# Designing a nanobody against ribonuclease VapC

The target is ribonuclease VapC from unclassified Halobacteriales: MKLLLDTNTLIASISEQNAAAERLLDADHDFCVALLSLMELRTVLTKKKQLEQSRVEQIIDGIAARTDVYALEREDALRAYRRQTDTLLYPIDCLLFSLADGIDAELVTFDTELQDAGAVAPGAVS

The starting nanobody, numbered sequentially like the target: QVQLVESGGGLVQVGGSLRLSCVVSGSFDSLDLLGWYRQAPGKRREMVADILGYAFTKYAGSVKGRFTISRDNAKKTSYLQMNNVKPEDTGVYYCRLLGRGDYWGQGTQVTVSS

The predicted pose of the binder on its target:
């Protein structure tokens, strides 16, 4: 399956012992990441975990080497804008759903509000 | 500062199994990249497997499905489980840690015999 991973799933995969994330990433899927999610991860690693920039760059490069990285296109933003007017989701989440639709991927996240909106929990991926 | 010591190498028959261990002394972080590389005589050192954090693994195509990399952060140890070994798996296997610096072990010989 083609799976779009969000920032929370990335954090769980690299910094926590999380059995669901481990089983997910051990399965034979096409893992995708939004460039936006890598930028968000960079902020978490530099600001909250206080890692040196060179270490953060190595981690980001490592994830990019193991996934297909997608930048948002104008069409993704326009679809997200429409989704935002129809829901109470934050703009970033609407962008992720819109990107997932645009690349024909399932959005995978530990966030239960996003799961209620149609994303898939890491443990529910078959 | 950081030293890597490989163990578990040796002679193994084709189709057999072997587990390599790499113990890290010094600085060790759950976010460090742990890897295994190998070098056959006359060839360049090649990546076999690595693991970023707890779950982001990568394998060379030639070992995918046969080898498994894992880590035990409490013991500061990286493992390479080698199953269904083939003659082309023969070589010196090196442990790597990439974190605040780039560190390599001295290597352990694996020889696959028929």
């Amino acid at each position: 399956m083609k799976l779009l991973l969000d920032t929370n799933t990335l954090i769980a995969s690299i910094s926590e012992q999380n059995a669901a994330a481990e089983r997910l990433l051990d399965a034979d899927h096409d893992f995708c990441v939004a460039l936006l999610s890598l930028m968000e991860l960079r902020t978490v690693l530099t600001k909250k975990k206080q890692l040196e920039q060179s270490r953060v760059e190595q981690i980001i490069d490592g994830i990019a080497a193991r996934t297909d990285v997608y930048a948002l296109e104008r069409e993704d933003a326009l679809r997200a804008y429409r989704r935002q007017t129809d829901t109470l989701l934050y703009p970033i989440d609407c962008l992720l759903f819109s990107l997932a639709d645009g690349i024909d991927a399932e959005l995978v996240t530990f966030d239960t509000e996003l799961q209620d909106a149609g994303a898939v929990a890491p443990g529910a991926v078959s | 500062q950081v030293q890597l010591v490989e163990s578990g190498g040796g002679l193994v028959q084709v189709g057999g199994s072997l587990r390599l261990s790499c113990v890290v002394s010094g600085s060790f972080d759950s976010l460090d990249l742990l890897g295994w590389y190998r070098q056959a005589p006359g060839k360049r050192r090649e990546m076999v497997a690595d693991i970023l954090g707890y779950a982001f693994t990568k394998y060379a195509g030639s070992v995918k499905g046969r080898f498994t990399i894992s880590r035990d952060n409490a013991k500061k140890t990286s493992y390479l489980q080698m199953n269904n070994v083939k003659p082309e798996d023969t070589g010196v296997y090196y442990c790597r840690l990439l974190g605040r610096g780039d560190y390599w072990g001295q290597g352990t010989q694996v020889t696959v015999s028929s």

All structures and effects on binding described here come from computational prediction, not laboratory measurement.

## CDR1 and CDR2 against the target's helices

The first variant combines D32→T in CDR1 with G53→A in CDR2, and ranks far worse than the starting design. The binder's D32 forms a salt bridge with the target's R55, which neutral threonine cannot replace. G53 only grazes the target's S13 and I14, where a methyl group might crowd the fit. The variant has no reliable pose, so either change could be responsible.

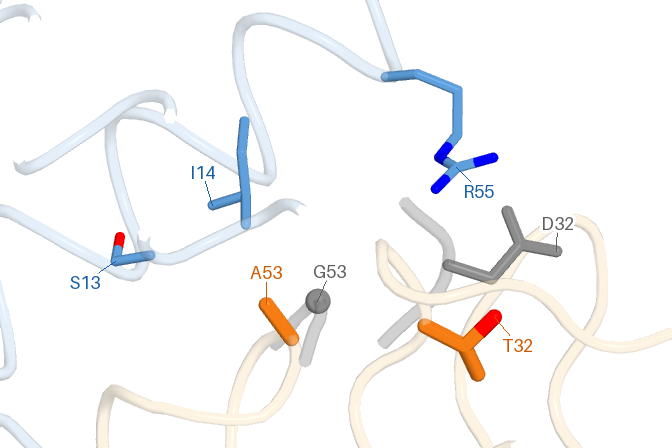
G53→A and D32→T near the target's S13, I14 and R55, with old side chains in gray, new ones in orange and target residues in blue. In every panel, a dashed line is a polar contact in that particular model; the text goes by what most predictions agree on, which may be fewer bonds.

Pairing D32→K with D50→Y in CDR2 is predicted to weaken binding greatly. Both aspartates pair with target arginines, D32 with R55 and D50 with R66. The variant removes both negative charges and could set a lysine against R55, though the model cannot place it with confidence.

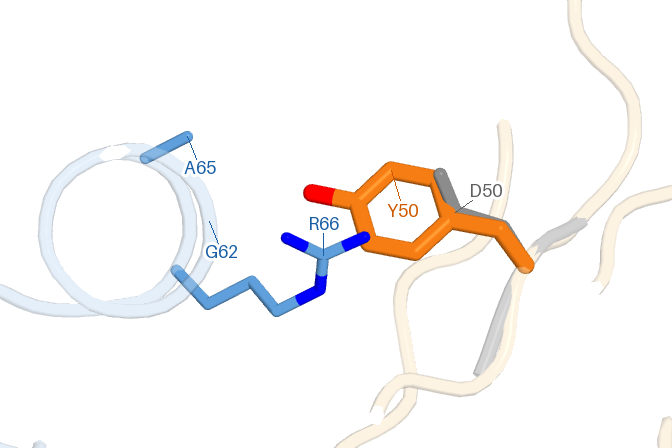
D50→Y laid onto the parent's pose, beside the target's G62, A65 and R66.

With L31→W in CDR1 and T57→S in CDR2, the design ranks better. The binder's L31 rests on the target's I14, S15, L51 and I59. Tryptophan keeps those contacts and also reaches I11, L45 and K49, suggesting that this largely hydrophobic patch has room for a broad ring. Position 57 only brushes the target's R66 either way. Elsewhere, the binder's F56 gains a backbone hydrogen bond to R66, while Y54 loses one to the target's S13. Tryptophan is the likelier contributor, and both changes pass into the new parent.

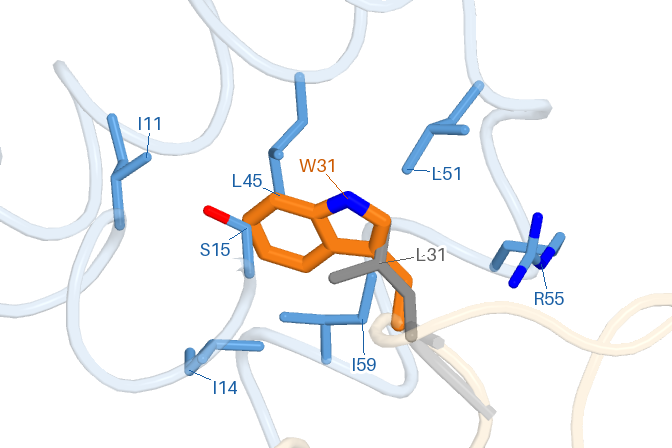
L31→W among the target's I11, I14, S15, L45, L51, R55 and I59.

Next come D50→F and A55→Y, both in CDR2, and the variant is predicted to bind more tightly. Phenylalanine gives up the salt bridge to the target's R66 and lies against Q58, D61 and G62, where glycine's lack of a side chain may leave space for a ring. Tyrosine extends alanine's contact with the target's E22 and L25 to D26. In CDR1, S30 and W31 gain hydrogen bonds to the target's I14 backbone and S15, respectively, while D29 loses its salt bridge to R55. The added packing seems to outweigh the lost charge pairs, and both changes are kept.

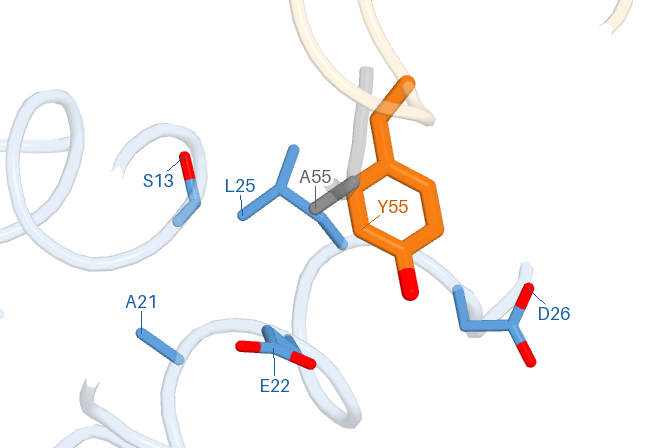
A55→Y beside the target's S13, A21, E22, L25 and D26.

## The hydrophobic center under CDR2

L52→F together with F56→Y ranks far lower than this parent. The binder's L52 nestles against the target's I14, I59 and I63, and F56 sits among L10, I14, L25, I63 and R66. Extra bulk or a buried hydroxyl could upset such a nonpolar cluster, but no dependable pose emerges to show which.

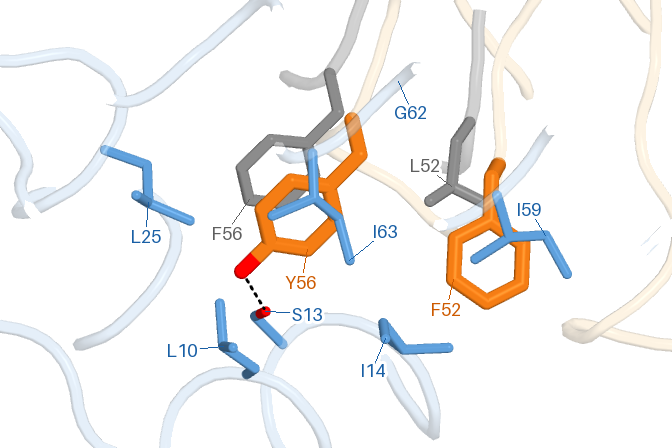
F56→Y and L52→F with the target's L10, S13, I14, L25, I59, G62 and I63.

Combining F56→Y with S57→Q is predicted to bind much more weakly. The binder shifts on the target, and neither new residue holds a consistent contact. Since the parent's S57 only skims the target's G62, A65 and R66, suspicion falls on the tyrosine shared with the previous variant, although it is never tested alone.

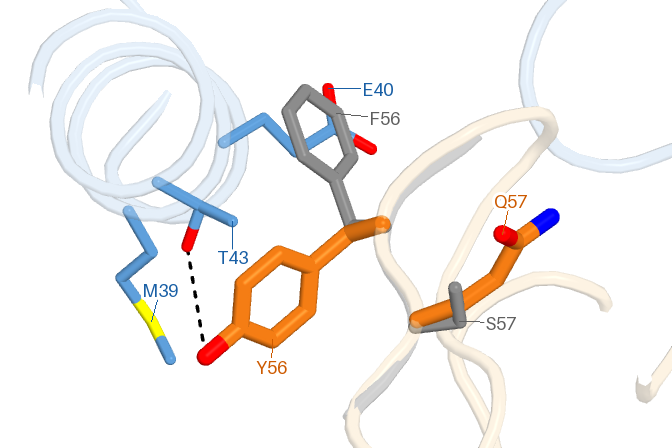
F56→Y and S57→Q, with the parent laid onto the variant's pose near the target's M39, E40 and T43.

## CDR3 and position 50 along the R55 helix

In CDR3, L98→N plus G99→Y ranks much worse. Asparagine keeps leucine's contact with the target's R55 and adds a hydrogen bond to Q58, while position 99 retains its backbone hydrogen bond to R55. However, the binder's F50 and K58 both stop packing against the target's D61. Replacing a flexible glycine may strain the loop, but the contacts do not fully explain so large a drop.

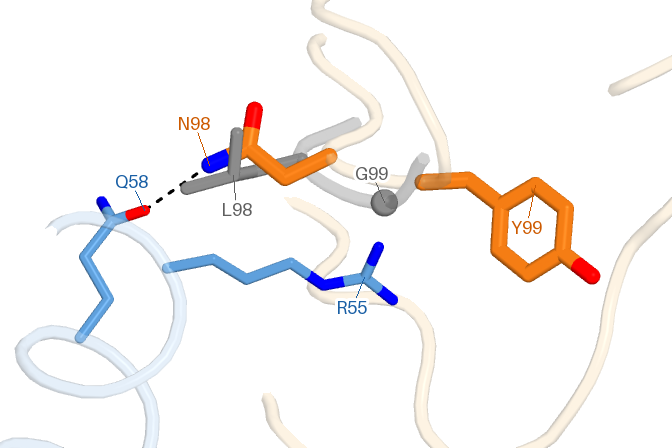
L98→N and G99→Y beside the target's R55 and Q58.

The variant carrying F50→Y and L98→D is predicted to weaken binding sharply. Tyrosine trades phenylalanine's packing for hydrogen bonds to the target's Q58 backbone and D61. Aspartate makes a backbone hydrogen bond to the target's R55, but forms no salt bridge and loses leucine's packing. The binder's F56 also slips off the target's L25. Polar groups must shed water to bind, so these new bonds may not repay the lost packing.

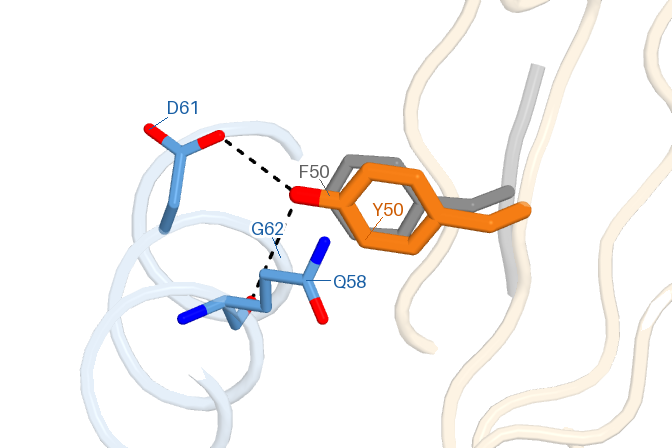
F50→Y against the target's Q58, D61 and G62.

F50→H with L98→E falls far below the parent in the ranking. Histidine finds no lasting contact where phenylalanine covered the target's helix. Glutamate leaves the target's R55 to pack against and hydrogen-bond with Q58. CDR1 contacts also rearrange, with W31 losing its bond to the target's S15 and L33 losing touch with Q58. Either polar replacement could be unsettling the fit.

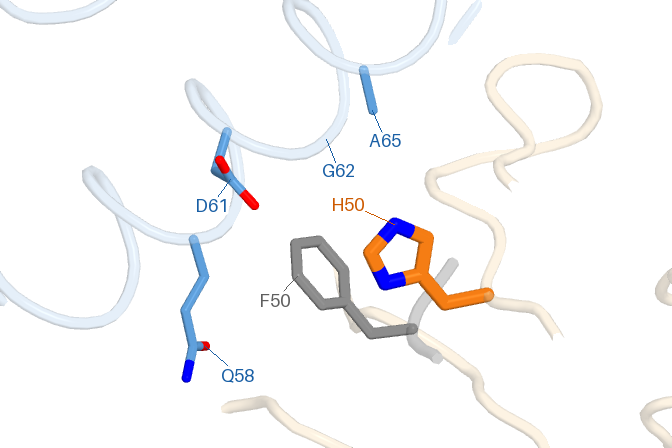
F50→H near the target's Q58, D61, G62 and A65.

Changing Y54→V in CDR2 and L98→Y in CDR3 is predicted to strengthen binding. Valine retains little of the old tyrosine's contact with the target's E16. At 98, where leucine touched only the target's R55, tyrosine packs against S54 and R55 and hydrogen-bonds to E52, S54 and the R55 backbone. A ring with a polar tip plausibly suits this spot because it adds bonds while preserving packing. Valine's share is unknown, and the pair is carried forward.

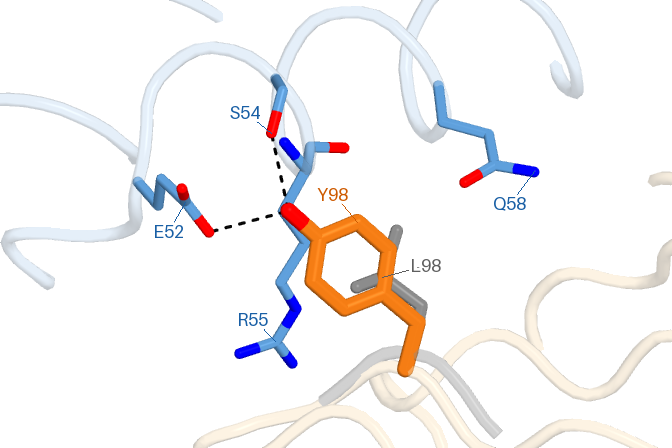
L98→Y with the target's E52, S54, R55 and Q58.

L52→M in CDR2, made alongside R100→E in CDR3, ranks far worse than the updated parent. Methionine touches the same target residues as leucine, I14, I59 and I63, and position 100 remains at the fringe of R55. The binder's F50 loses contact with the target's D61, and F56 with L10. A more flexible side chain may loosen the center, though these small differences leave the size of the loss unexplained.

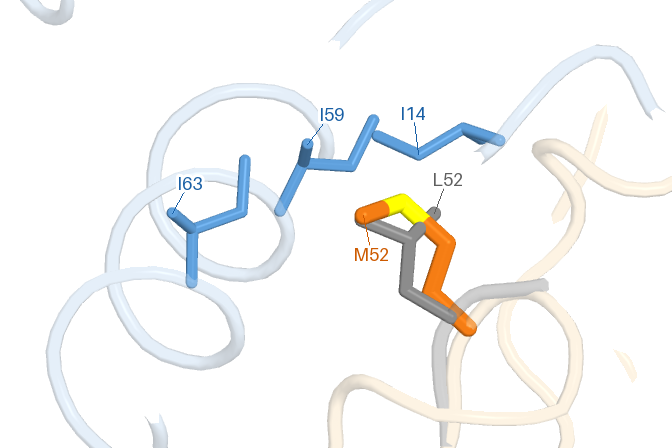
L52→M against the target's I14, I59 and I63.

With F50→R and R100→Q, predicted binding is much weaker. Arginine forms a salt bridge with the target's D61 in place of phenylalanine's broader packing, and glutamine makes as little contact as the residue it replaces. Meanwhile, the binder's Y55 leaves the target's E22 and D26 for F31 and R66. The new charge pair apparently does not make up for these disturbances.

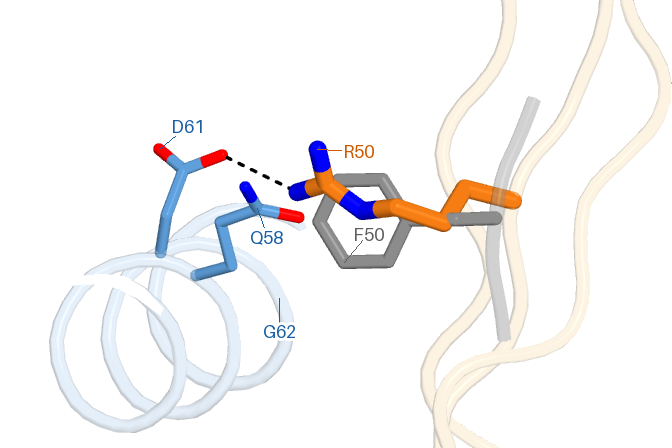
F50→R beside the target's Q58, D61 and G62.

## Around the edges of the interface

K58→Q in CDR2 and Y98→F in CDR3 together rank far lower. The binder's K58 packs on the target's D61 and A65 and forms a salt bridge with D61, which glutamine cannot do. Phenylalanine lacks the hydroxyl that Y98 can offer to the target's E52 and S54. Either loss could matter, and the resulting pose is too uncertain to separate them.

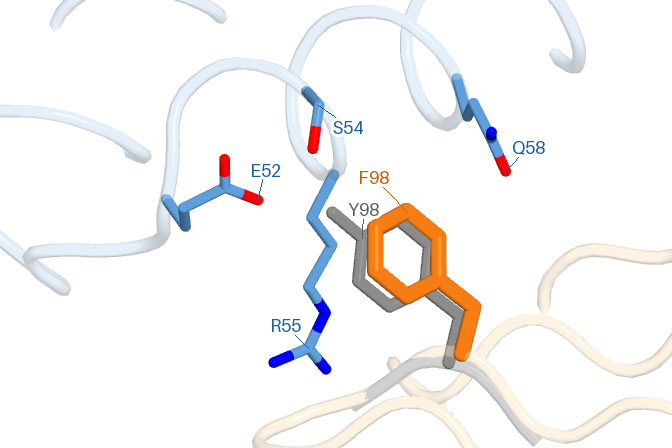
Y98→F near the target's E52, S54, R55 and Q58.

Making Y55→F and F56→H in CDR2 is predicted to weaken binding severely, and leaves no trustworthy pose. The first change removes the hydroxyl that likely supplies Y55's hydrogen bond to the target's E22 backbone. The second brings a polar ring to the site lined by the target's L10, I14, L25 and I63, echoing the variants with tyrosine at 56.

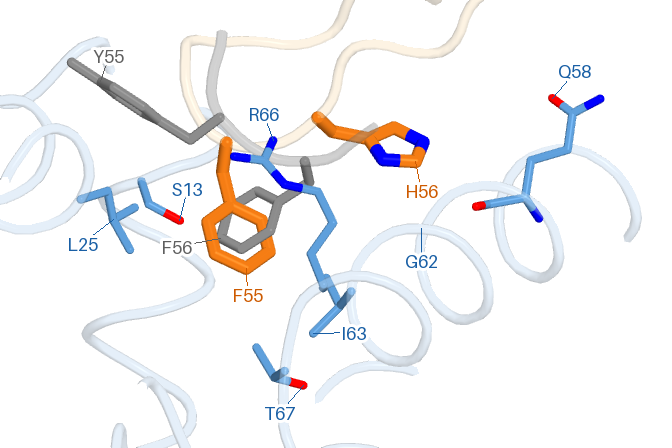
Y55→F and F56→H with the target's S13, L25, Q58, G62, I63, R66 and T67.

A variant with Y55→W in CDR2 and R96→L in CDR3 ranks much worse. Tryptophan is bulkier than tyrosine and may not reproduce its fit along the target's E22, L25 and D26. The binder's R96 scarcely meets the target's Q58, but could help shape CDR3. With no convincing pose, both explanations are tentative.

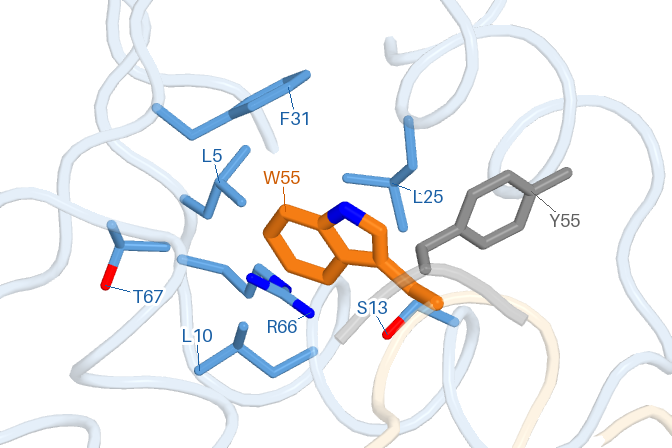
Y55→W among the target's L5, L10, S13, L25, F31, R66 and T67.

The CDR2 pair F50→L and K58→R is predicted to bind far more weakly. Leucine stays hydrophobic but lacks the flat face that phenylalanine presents to the target's Q58, D61 and G62. Arginine keeps the charge that pairs with D61 but alters its reach and shape. The model finds no settled arrangement, so these causes cannot be distinguished.

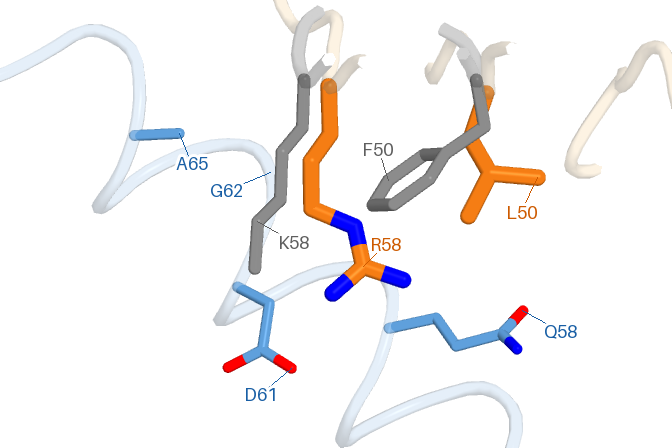
K58→R and F50→L beside the target's Q58, D61, G62 and A65.

L33→I in CDR1 with R100→K in CDR3 ranks about the same as the parent. Isoleucine preserves leucine's packing on the target's Q58 and I59, and lysine keeps a positive charge at the margin of R55. Both appear tolerated, but neither is adopted.

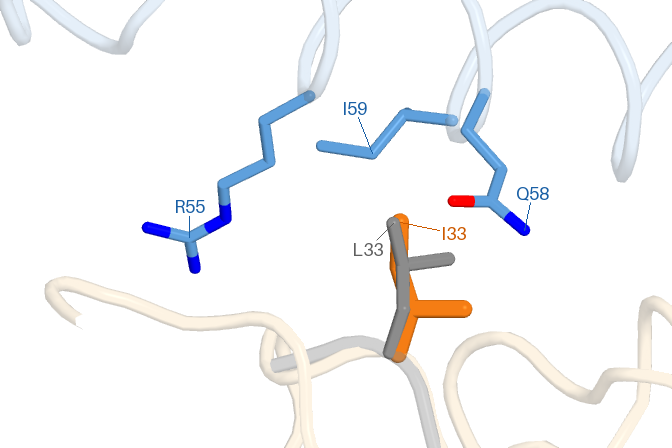
L33→I near the target's R55, Q58 and I59.

## The complete interface

The best design carries L31→W, D50→F, Y54→V, A55→Y, T57→S and L98→Y. It ranks far better than the start and has a confidently predicted interface.

Its sequence is: QVQLVESGGGLVQVGGSLRLSCVVSGSFDSWDLLGWYRQAPGKRREMVAFILGVYFSKYAGSVKGRFTISRDNAKKTSYLQMNNVKPEDTGVYYCRLYGRGDYWGQGTQVTVSS

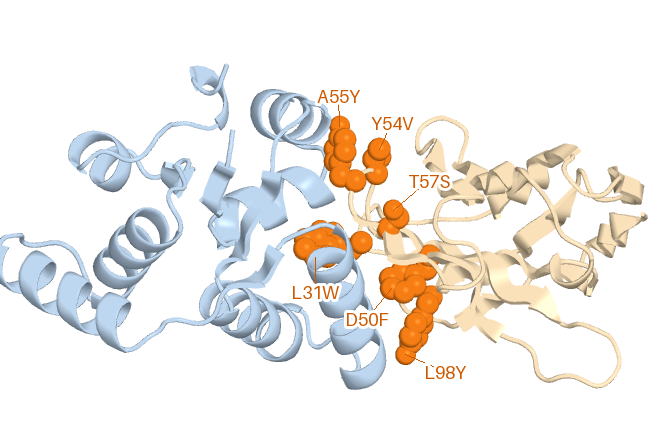
The whole final complex, with the target in pale blue, the binder in pale orange and side chains that differ from the start as orange spheres.

Because the changes came in pairs, preferences at single positions are inferences. The predictions favor a hydrophobic center, with the binder's W31, L52 and F56 converging around the target's I14 and neighboring leucines and isoleucines. Beside it, they favor a nonpolar aromatic ring at binder position 50 and leucine or isoleucine at 33.

At the edges, the predictions favor tyrosines at binder positions 55 and 98, each combining packing with hydrogen bonds. They also favor retaining the binder's D32 and K58 opposite the target's R55 and D61, and the glycines at 53 and 99.

The changes to avoid, according to these predictions, are polar rings at 56, replacements for leucine at 52, polar or aliphatic substitutes for F50, and acidic or small polar residues at 98. On this target, a new hydrogen bond or salt bridge looks most promising when the surrounding packing stays intact.